Researcher: The target is sporulation protein YqfC from a Syntrophomonadaceae bacterium, possibly just one domain of it: MPRNPGDKIEKLMGDMLDLPKDLVLELPRLIIIGNKELYLQNHKGIIDYSHELIRINLVRGYLEVQGESLQIRTIIPDEITIAGKISGVKFIE

The starting design is this nanobody: DVQLVESGGGLVQPGGSLRLSCAASESISSDDIMAWYRQGPGEQRELVAVIQPDDKPIYADSVKGRFTISRDNAKNMVYLLMSNLRPEDTAVYYCNRETKEPWGQGTQVTVSS

Here is the predicted structure of the unmutated complex.
């Protein structure tokens, strides 16, 4: 089932009340600002990087980001920021 | 804070090669994410190459097949081997760990006849 940013934010707030914190901290967390910026936390490294397609490993499967003029702005052990014109985001298992 | 000092830039003709070096003030671990970025005139800084904890390199499309990132943890060095250089590769090149501020001064690469 696909997730969108509004549902994810609401789920994270609910999860802080109902679920163990260590489970929440291990899940990938995805925040998308418009169709221009994407922040991914708890990634497992970069698989593919191009201006049209970025694939990032997750604890299960990978995240696929499609678009135009995509660039990775930041990469640290637990967070990747992608900027560009985003046309699609898919979780693939 | 890790201090990173970039070197090895210069003026080179199209089709030429350069090896950039990045000296770290602290030990570089296999767990570190090290990267090279570049910033051309009037452009935003862009990621060029990254070396991940499993030593898997990832490259921007514009440099795939021409650039090679590597590291030597015993020497606290990160390298960017650039070959078949093009005028559009002209930029200040920065080495960085975990996209941390402050950035170093960088090393200028100019590709021109």
């Amino acid at each position: 089932m696909p997730r969108n940013p509004g549902d994810k934010i609401e789920k994270l707030m609910g999860d802080m009340l109902d679920l163990p914190k260590d489970l929440v901290l291990e899940l990938p967390r995805l925040i998308i600002i418009g169709n221009k910026e994407l922040y991914l936390q708890n990634h497992k490294g970069i698989i593919d990087y191009s201006h049209e397609l970025i694939r990032i490993n997750l604890v299960r499967g990978y995240l696929e980001v499609q678009g135009e003029s995509l660039q990775i702005r930041t990469i640290i052990p637990d967070e990747i920021t992608i900027a560009g014109k985003i046309s699609g985001v898919k979780f693939i298992e | 804070d890790v201090q990173l000092v970039e070197s090895g830039g210069g003026l080179v003709q199209p089709g030429g090669s350069l090896r950039l070096s990045c000296a770290a003030s602290e030990s570089i671990s296999s767990d570190d994410i090290m990267a090279w970025y570049r910033q051309g005139p009037g452009e935003q800084r862009e990621l060029v190459a990254v070396i991940q904890p499993d030593d898997k390199p990832i490259y921007a499309d514009s440099v795939k097949g021409r650039f090679t990132i590597s590291r030597d943890n015993a020497k606290n060095m990160v390298y960017l081997l650039m070959s078949n250089l093009r005028p559009e590769d002209t930029a200040v090149y920065y080495c960085n760990r975990e996209t941390k501020e402050p950035w170093g001064q960088g090393t200028q690469v100019t590709v021109s006849s």

How does it sit on the target?

Modeller: It has no reliably predicted placement. Every structure and binding outcome here is computed, with no measured affinity behind it. Residues are numbered sequentially along each chain, not by an antibody scheme.

Researcher: What comes of arginine in place of Ile33 in the binder's CDR1 loop, with threonine in place of Tyr59 in CDR2?

Modeller: The variant is about as good a predicted binder as the start, which stays the best design so far. Neither settles on the target, so there are no contacts to compare.

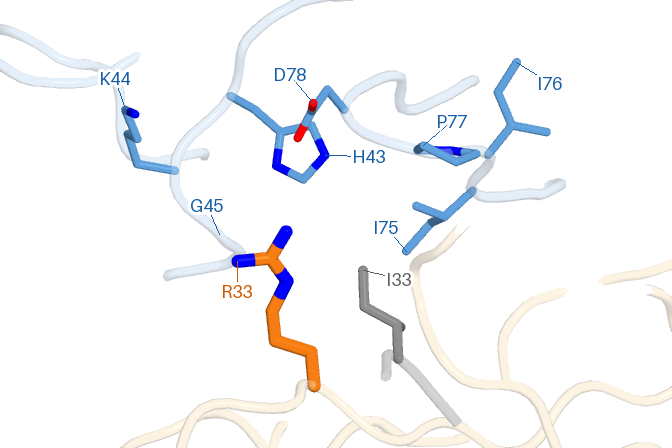
Arginine in place of Ile33 near target His43, Ile75 and Pro77, with the old side chain gray, the new one orange and target residues blue. The close-ups each come from a single predicted structure, whose polar contacts are dashed; the text follows the consensus of the predictions, so the two can differ.

Researcher: And glycine in place of Glu98 with serine in place of Thr99, both in CDR3?

Modeller: This is a better predicted binder and becomes the best design so far. It has a defined pose, with Gly98 grazing target Ile75 and Ile76 and Ser99 resting against target Thr74. Removing a charged side chain beside those nonpolar isoleucines may help, though the two replacements cannot be separated.

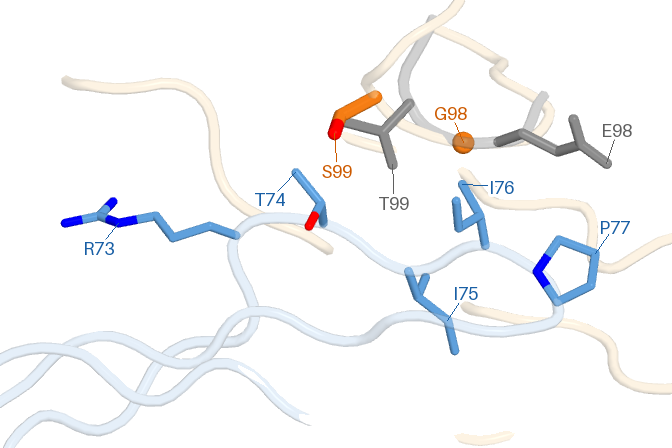
Glycine in place of Glu98 and serine in place of Thr99, near target Thr74, Ile75 and Ile76.

Researcher: What about methionine in place of Tyr59 and proline in place of Gly98?

Modeller: That makes a far poorer predicted binder. Tyr59 brushes target Tyr49 beforehand, and Gly98 the target's isoleucine pair, but the variant cannot be placed reliably. Proline may restrict a loop shape that glycine allows.

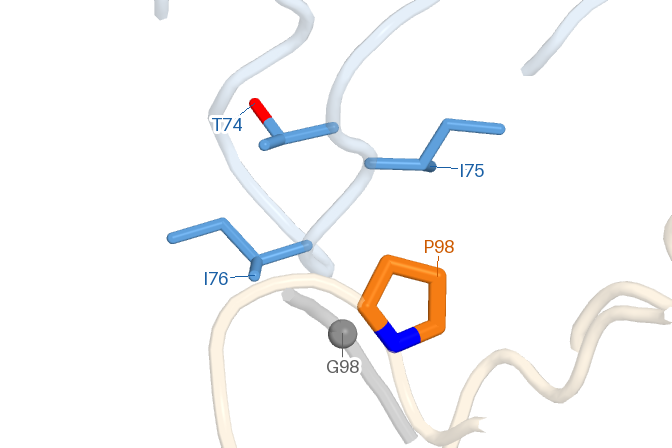
Proline in place of Gly98, near target Thr74, Ile75 and Ile76.

Researcher: At the same positions, arginine in place of Tyr59 and asparagine in place of Gly98?

Modeller: It is a poorer predicted binder. Both positions keep their light contacts. Asn98 and binder Ile33 now reach target Pro77, binder Ala60 meets target Tyr49, and binder Ser99 hydrogen-bonds to the backbone of target Ile75. However, binder Ile58 leaves target Tyr49, and binder Asp61 and Lys64 lose hydrogen bonds to the target backbone at His51 and Tyr49. Those losses appear to outweigh the gains.

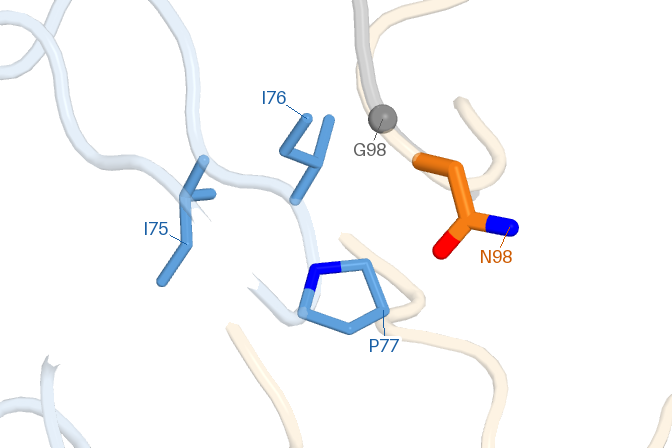
Asparagine in place of Gly98, near target Ile75, Ile76 and Pro77.

Researcher: How do phenylalanine in place of Ile33 and tyrosine in place of Ile58 fare?

Modeller: They give a much poorer predicted binder, with no dependable pose. In the best design so far, Ile33 lies against target Ile75, and Ile58, in CDR2, against target Ile46 and Tyr49. Aromatic rings may fit these surfaces less well than compact, branched side chains.

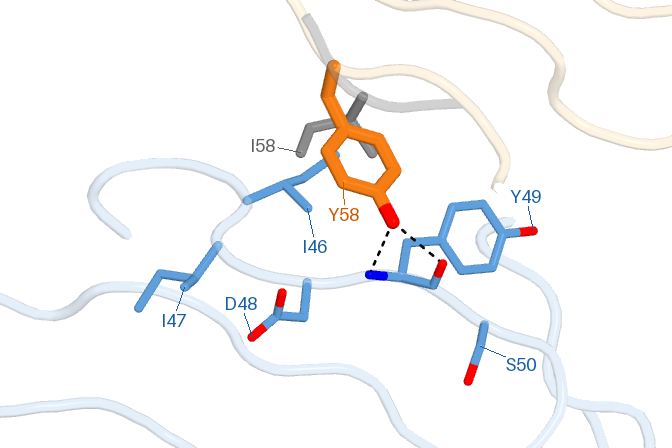
Tyrosine in place of Ile58, near target Ile46 and Tyr49.

Researcher: And lysine in place of Ile33 with leucine in place of Ile58?

Modeller: This is also a far poorer predicted binder, and its placement is uncertain. Lysine brings a charge to where Ile33 meets the nonpolar target Ile75, which may be costly, though leucine could share the blame.

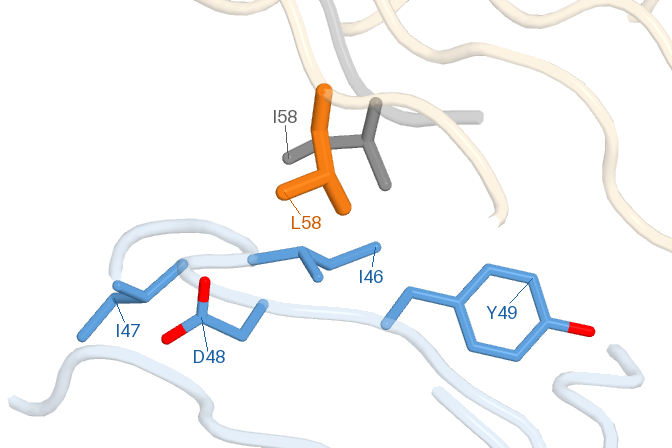
Leucine in place of Ile58, near target Ile46, Ile47 and Tyr49.

Researcher: Suppose leucine in place of Ile58 comes with isoleucine in place of Ser99.

Modeller: Again the result is a much poorer predicted binder. Without a settled pose, neither Ile58's contacts nor that of Ser99 with target Thr74 has a trustworthy counterpart. Leucine is common to both variants, hinting that position 58 depends on branching as well as greasiness.

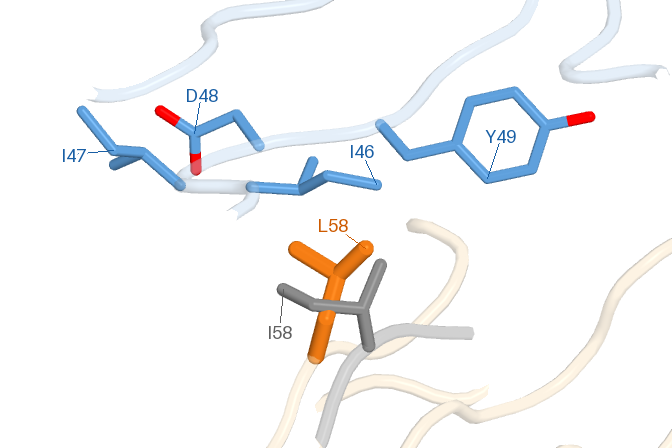
Leucine in place of Ile58, beside target residues Ile46 to Tyr49.

Researcher: What about arginine in place of Ile58 and tryptophan in place of Gly98?

Modeller: The variant is a far poorer predicted binder and finds no clear position. Arginine puts a charge where Ile58 meets target Ile46 and Tyr49, while tryptophan may crowd the target strand that Gly98 only skims.

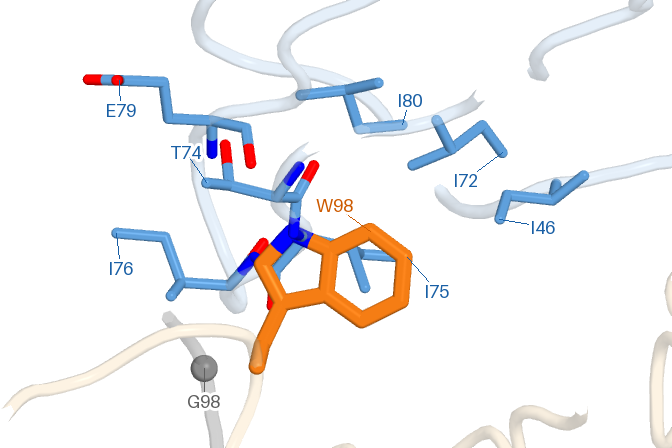
Tryptophan in place of Gly98, with the variant laid onto the earlier design's pose, near target Thr74, Ile75 and Ile76.

Researcher: And isoleucine in place of Pro57, in CDR2, with arginine in place of Lys100, in CDR3?

Modeller: That is a far better predicted binder, and both replacements carry forward. Position 57 has no consistent target contact before or after, and Arg100 lies against target Ile76 as the lysine does. The differences appear elsewhere: binder Ile33 gains target Pro77, and the binder's framework Tyr37 gains target Arg73 and Thr74. Binder Val50 and Ser99 give up target Ile75 and Thr74, respectively. The interface seems to reseat, but the contacts don't reveal which replacement is responsible.

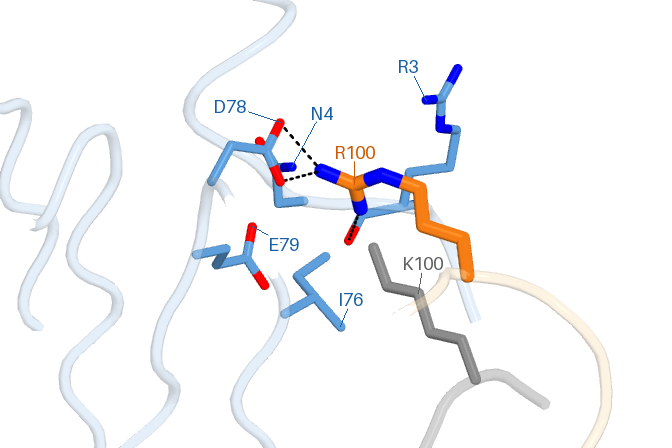
Arginine in place of Lys100, near target Ile76, Asp78 and Glu79.

Researcher: What follows from arginine in place of Lys56 and leucine in place of Tyr59, both in CDR2?

Modeller: A much poorer predicted binder results. Unlike Lys56, which has no lasting contact, Arg56 hydrogen-bonds to the backbone of target Ile46, and Leu59 still brushes target Tyr49. Yet binder Ile33, Tyr37 and Glu46 lose their packing against target Pro77, Arg73 and Gln71, respectively. The new bond apparently cannot make up for that.

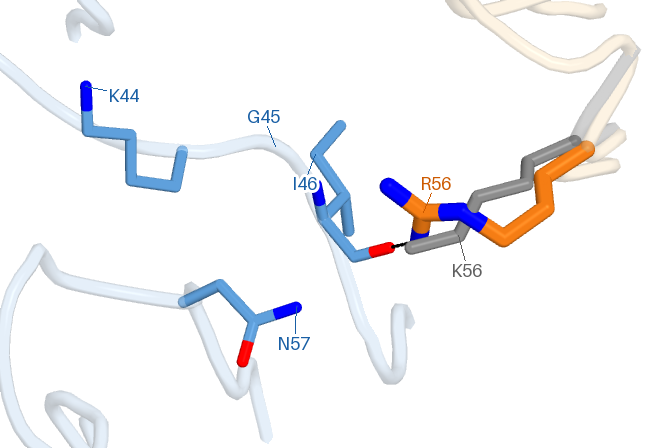
Arginine in place of Lys56, near target Gly45, Ile46 and Asn57.

Researcher: And valine in place of Lys56 with threonine in place of Ser99?

Modeller: This variant is a better predicted binder and is now the best design so far. Val56 lightly meets target Ile46, and Thr99, like the serine, skims target Ile76. Binder Ile58 gains target Ile47, and binder Asp61 forms a backbone-to-backbone hydrogen bond with target Tyr49. A small nonpolar residue at 56 may let CDR2 settle closer, though threonine could contribute too.

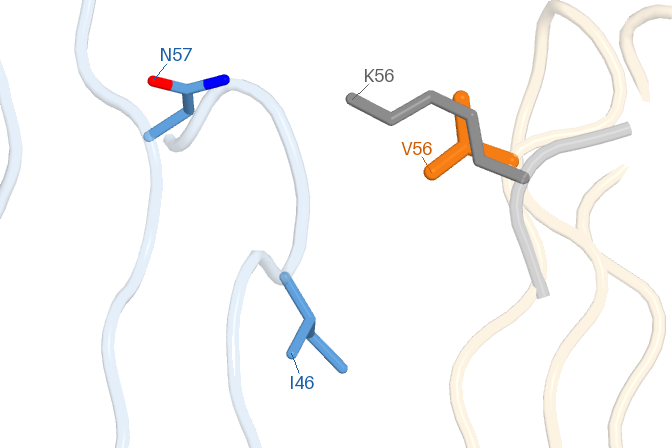
Valine in place of Lys56, near target Ile46 and Asn57.

Researcher: What about glutamate in place of Gly98 and lysine in place of Arg100?

Modeller: Restoring these starting residues makes a far poorer predicted binder, in a different pose. In the best design so far, Gly98 grazes target Ile75, Ile76 and Pro77, while Arg100 rests on target Ile76 and forms a salt bridge with target Glu79. Lys100 holds no steady contact, and Glu98 lands against target Ser50 and His51, near the like charge of target Glu52. Both the lost bridge and repulsion may matter.

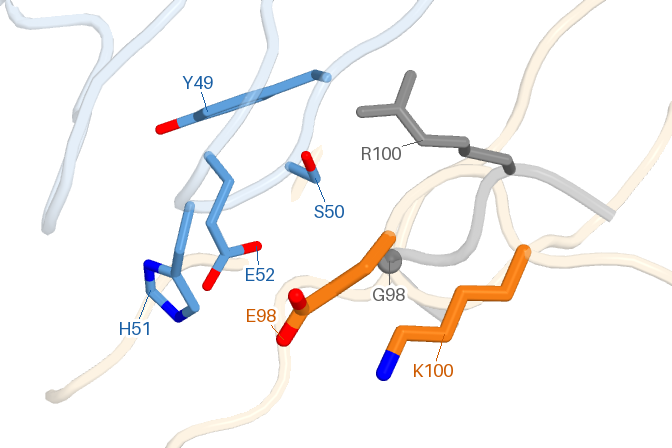
Glutamate in place of Gly98 and lysine in place of Arg100, with the old binder laid onto the new pose, near target Ser50, His51 and Glu52.

Researcher: How about leucine in place of Ile33 and alanine in place of Gly98?

Modeller: It is a much poorer predicted binder, conservative as they are. Ile33 spans target Ile75, Ile76 and Pro77, whereas leucine keeps only Ile75. Ala98 presses on target Ile76. Farther away, binder Leu47 and Asp61 lose their backbone hydrogen bonds to target Tyr49, and binder Ile58 leaves target Ile47. Small shape changes here seem to spread across the interface.

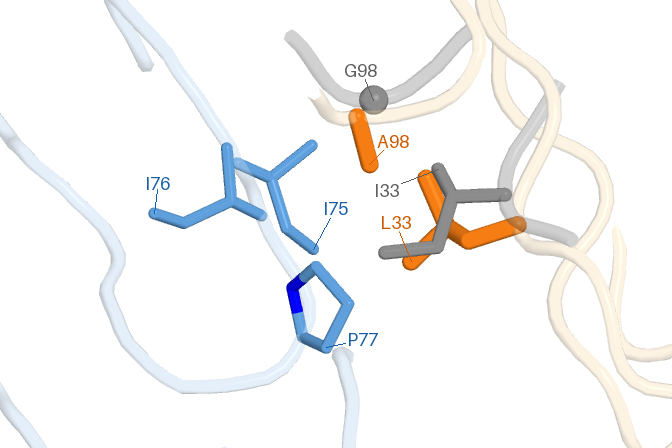
Leucine in place of Ile33 and alanine in place of Gly98, near target Ile75, Ile76 and Pro77.

Researcher: And arginine in place of Ile33 with phenylalanine in place of Tyr59?

Modeller: That pair yields a far poorer predicted binder. Arg33 retains target Ile75 but not Ile76 or Pro77, suggesting that a long, charged side chain covers this nonpolar patch badly. Phe59 still grazes target Tyr49, but binder Asp61 loses its backbone bond there.

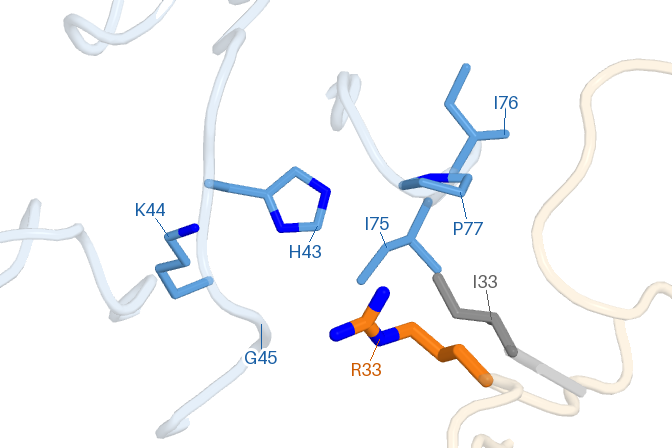
Arginine in place of Ile33, near target His43, Ile75, Ile76 and Pro77.

Researcher: What of valine in place of Gln52 and tryptophan in place of Val56, both in CDR2?

Modeller: The variant is a much poorer predicted binder, with no reliable placement. Gln52 lies against target Gly45 and Ile46 and hydrogen-bonds to the latter's backbone, which a valine side chain cannot do. Tryptophan may also be too bulky where Val56 just reaches target Ile46.

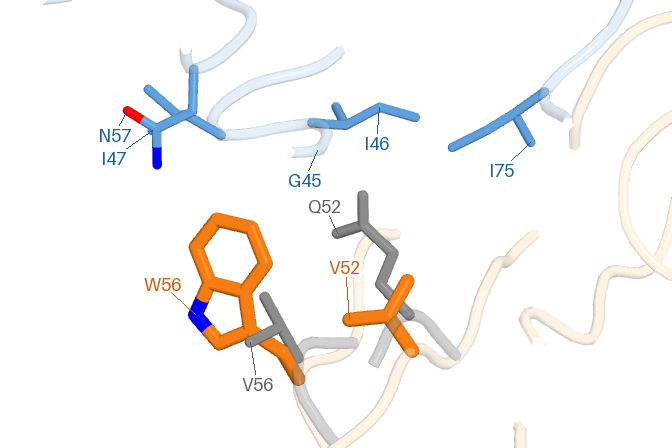
Valine in place of Gln52 and tryptophan in place of Val56, with the variant laid onto the earlier design's pose, near target Gly45 and Ile46.

Researcher: And arginine in place of Tyr59 with tryptophan in place of Asn96, a CDR3 residue?

Modeller: A far poorer predicted binder emerges. Position 59 still brushes target Tyr49, and position 96 target Ile75, so the local contacts explain little. Elsewhere, binder Ile33 and Tyr37 part from target Pro77 and Thr74, and binder Glu46 loses its hydrogen bond to target Gln71, perhaps because added bulk shifts the binder.

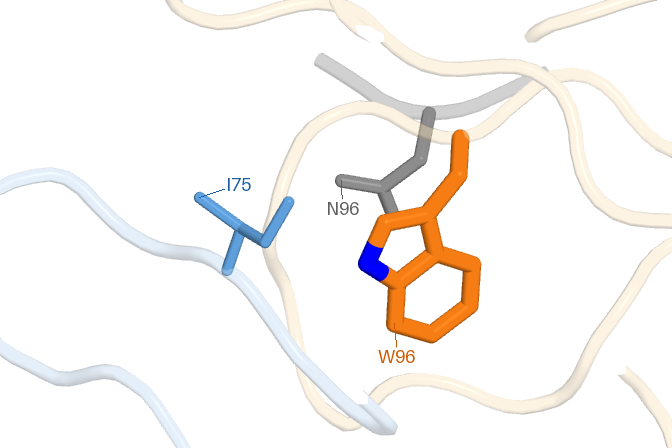
Tryptophan in place of Asn96, near target Ile75.

Researcher: What happens with phenylalanine in place of Ile33 and isoleucine in place of Gly98?

Modeller: This is a much poorer predicted binder. Phe33 keeps the contacts of Ile33 and adds target His43, while Ile98 skims only target Ile76. But binder Leu47 and Asp61 again lose their hydrogen bonds to target Tyr49, and binder Ile58 its contact with target Ile47. Extra bulk at one edge may loosen the other.

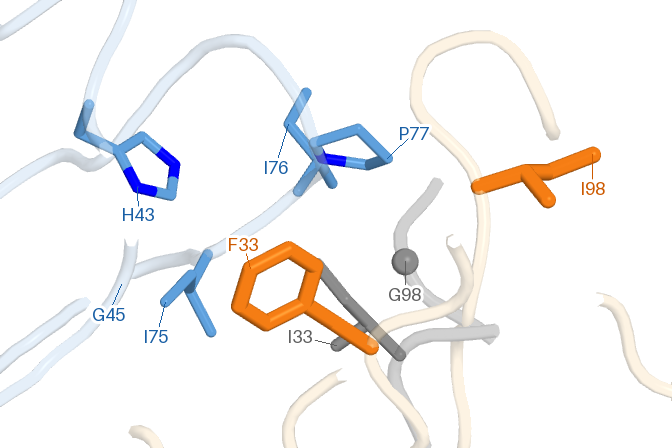
Phenylalanine in place of Ile33 and isoleucine in place of Gly98, near target His43, Ile75, Ile76 and Pro77.

Researcher: And leucine in place of Ile58 with glutamate in place of Gly98?

Modeller: It is a far poorer predicted binder, and its pose is unresolved. Leucine may not reproduce the fit of Ile58 against target Ile46, Ile47 and Tyr49, and glutamate brings charge to the nonpolar patch beside Gly98.

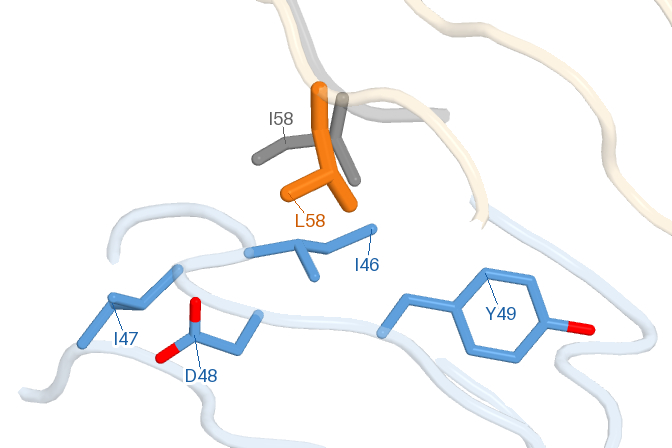
Leucine in place of Ile58, near target Ile46, Ile47, Asp48 and Tyr49.

Researcher: Which design is best overall?

Modeller: The one with valine in place of Lys56, isoleucine in place of Pro57, glycine in place of Glu98 and arginine in place of Lys100, with position 99 back to threonine. It is a far better predicted binder than the start, with a confidently modelled interface. Its sequence is: DVQLVESGGGLVQPGGSLRLSCAASESISSDDIMAWYRQGPGEQRELVAVIQPDDVIIYADSVKGRFTISRDNAKNMVYLLMSNLRPEDTAVYYCNRGTREPWGQGTQVTVSS

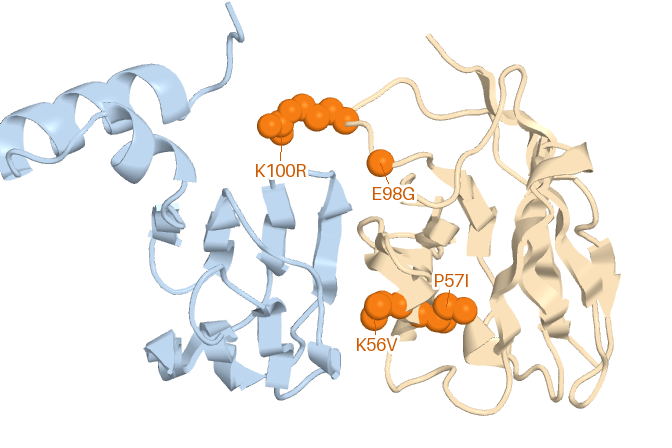
The whole final complex, with the target pale blue, the binder pale orange and side chains that differ from the start as orange spheres.

Researcher: So what does this target want from a binder?

Modeller: The predictions favor closely fitted cover for two largely nonpolar stretches: binder Ile33 over target Ile75, Ile76 and Pro77, and binder Ile58 over target Ile46, Ile47 and Tyr49. They also favor glutamine at binder position 52 to bond with the target backbone, glycine at 98, and arginine at 100 to lie along target Ile76 and pair with target Glu79.

The binder's framework carries much of the rest. Its Tyr37, Gln44 and Glu46 hydrogen-bond to target Ile75, Arg73 and Gln71, respectively. Its Leu47 and Ala60 sit against target Tyr49, and its Leu47 and Asp61 pair backbones with target Ile72 and Tyr49, although Asp61 lies near the like-charged target Glu52.

Because the replacements come in pairs, single-position preferences remain inferences. Still, the predictions argue against charge, rings or altered branching at binder positions 33 and 58, against any side chain at 98, and against gaining a local contact at the expense of the hydrogen bonds to target Tyr49.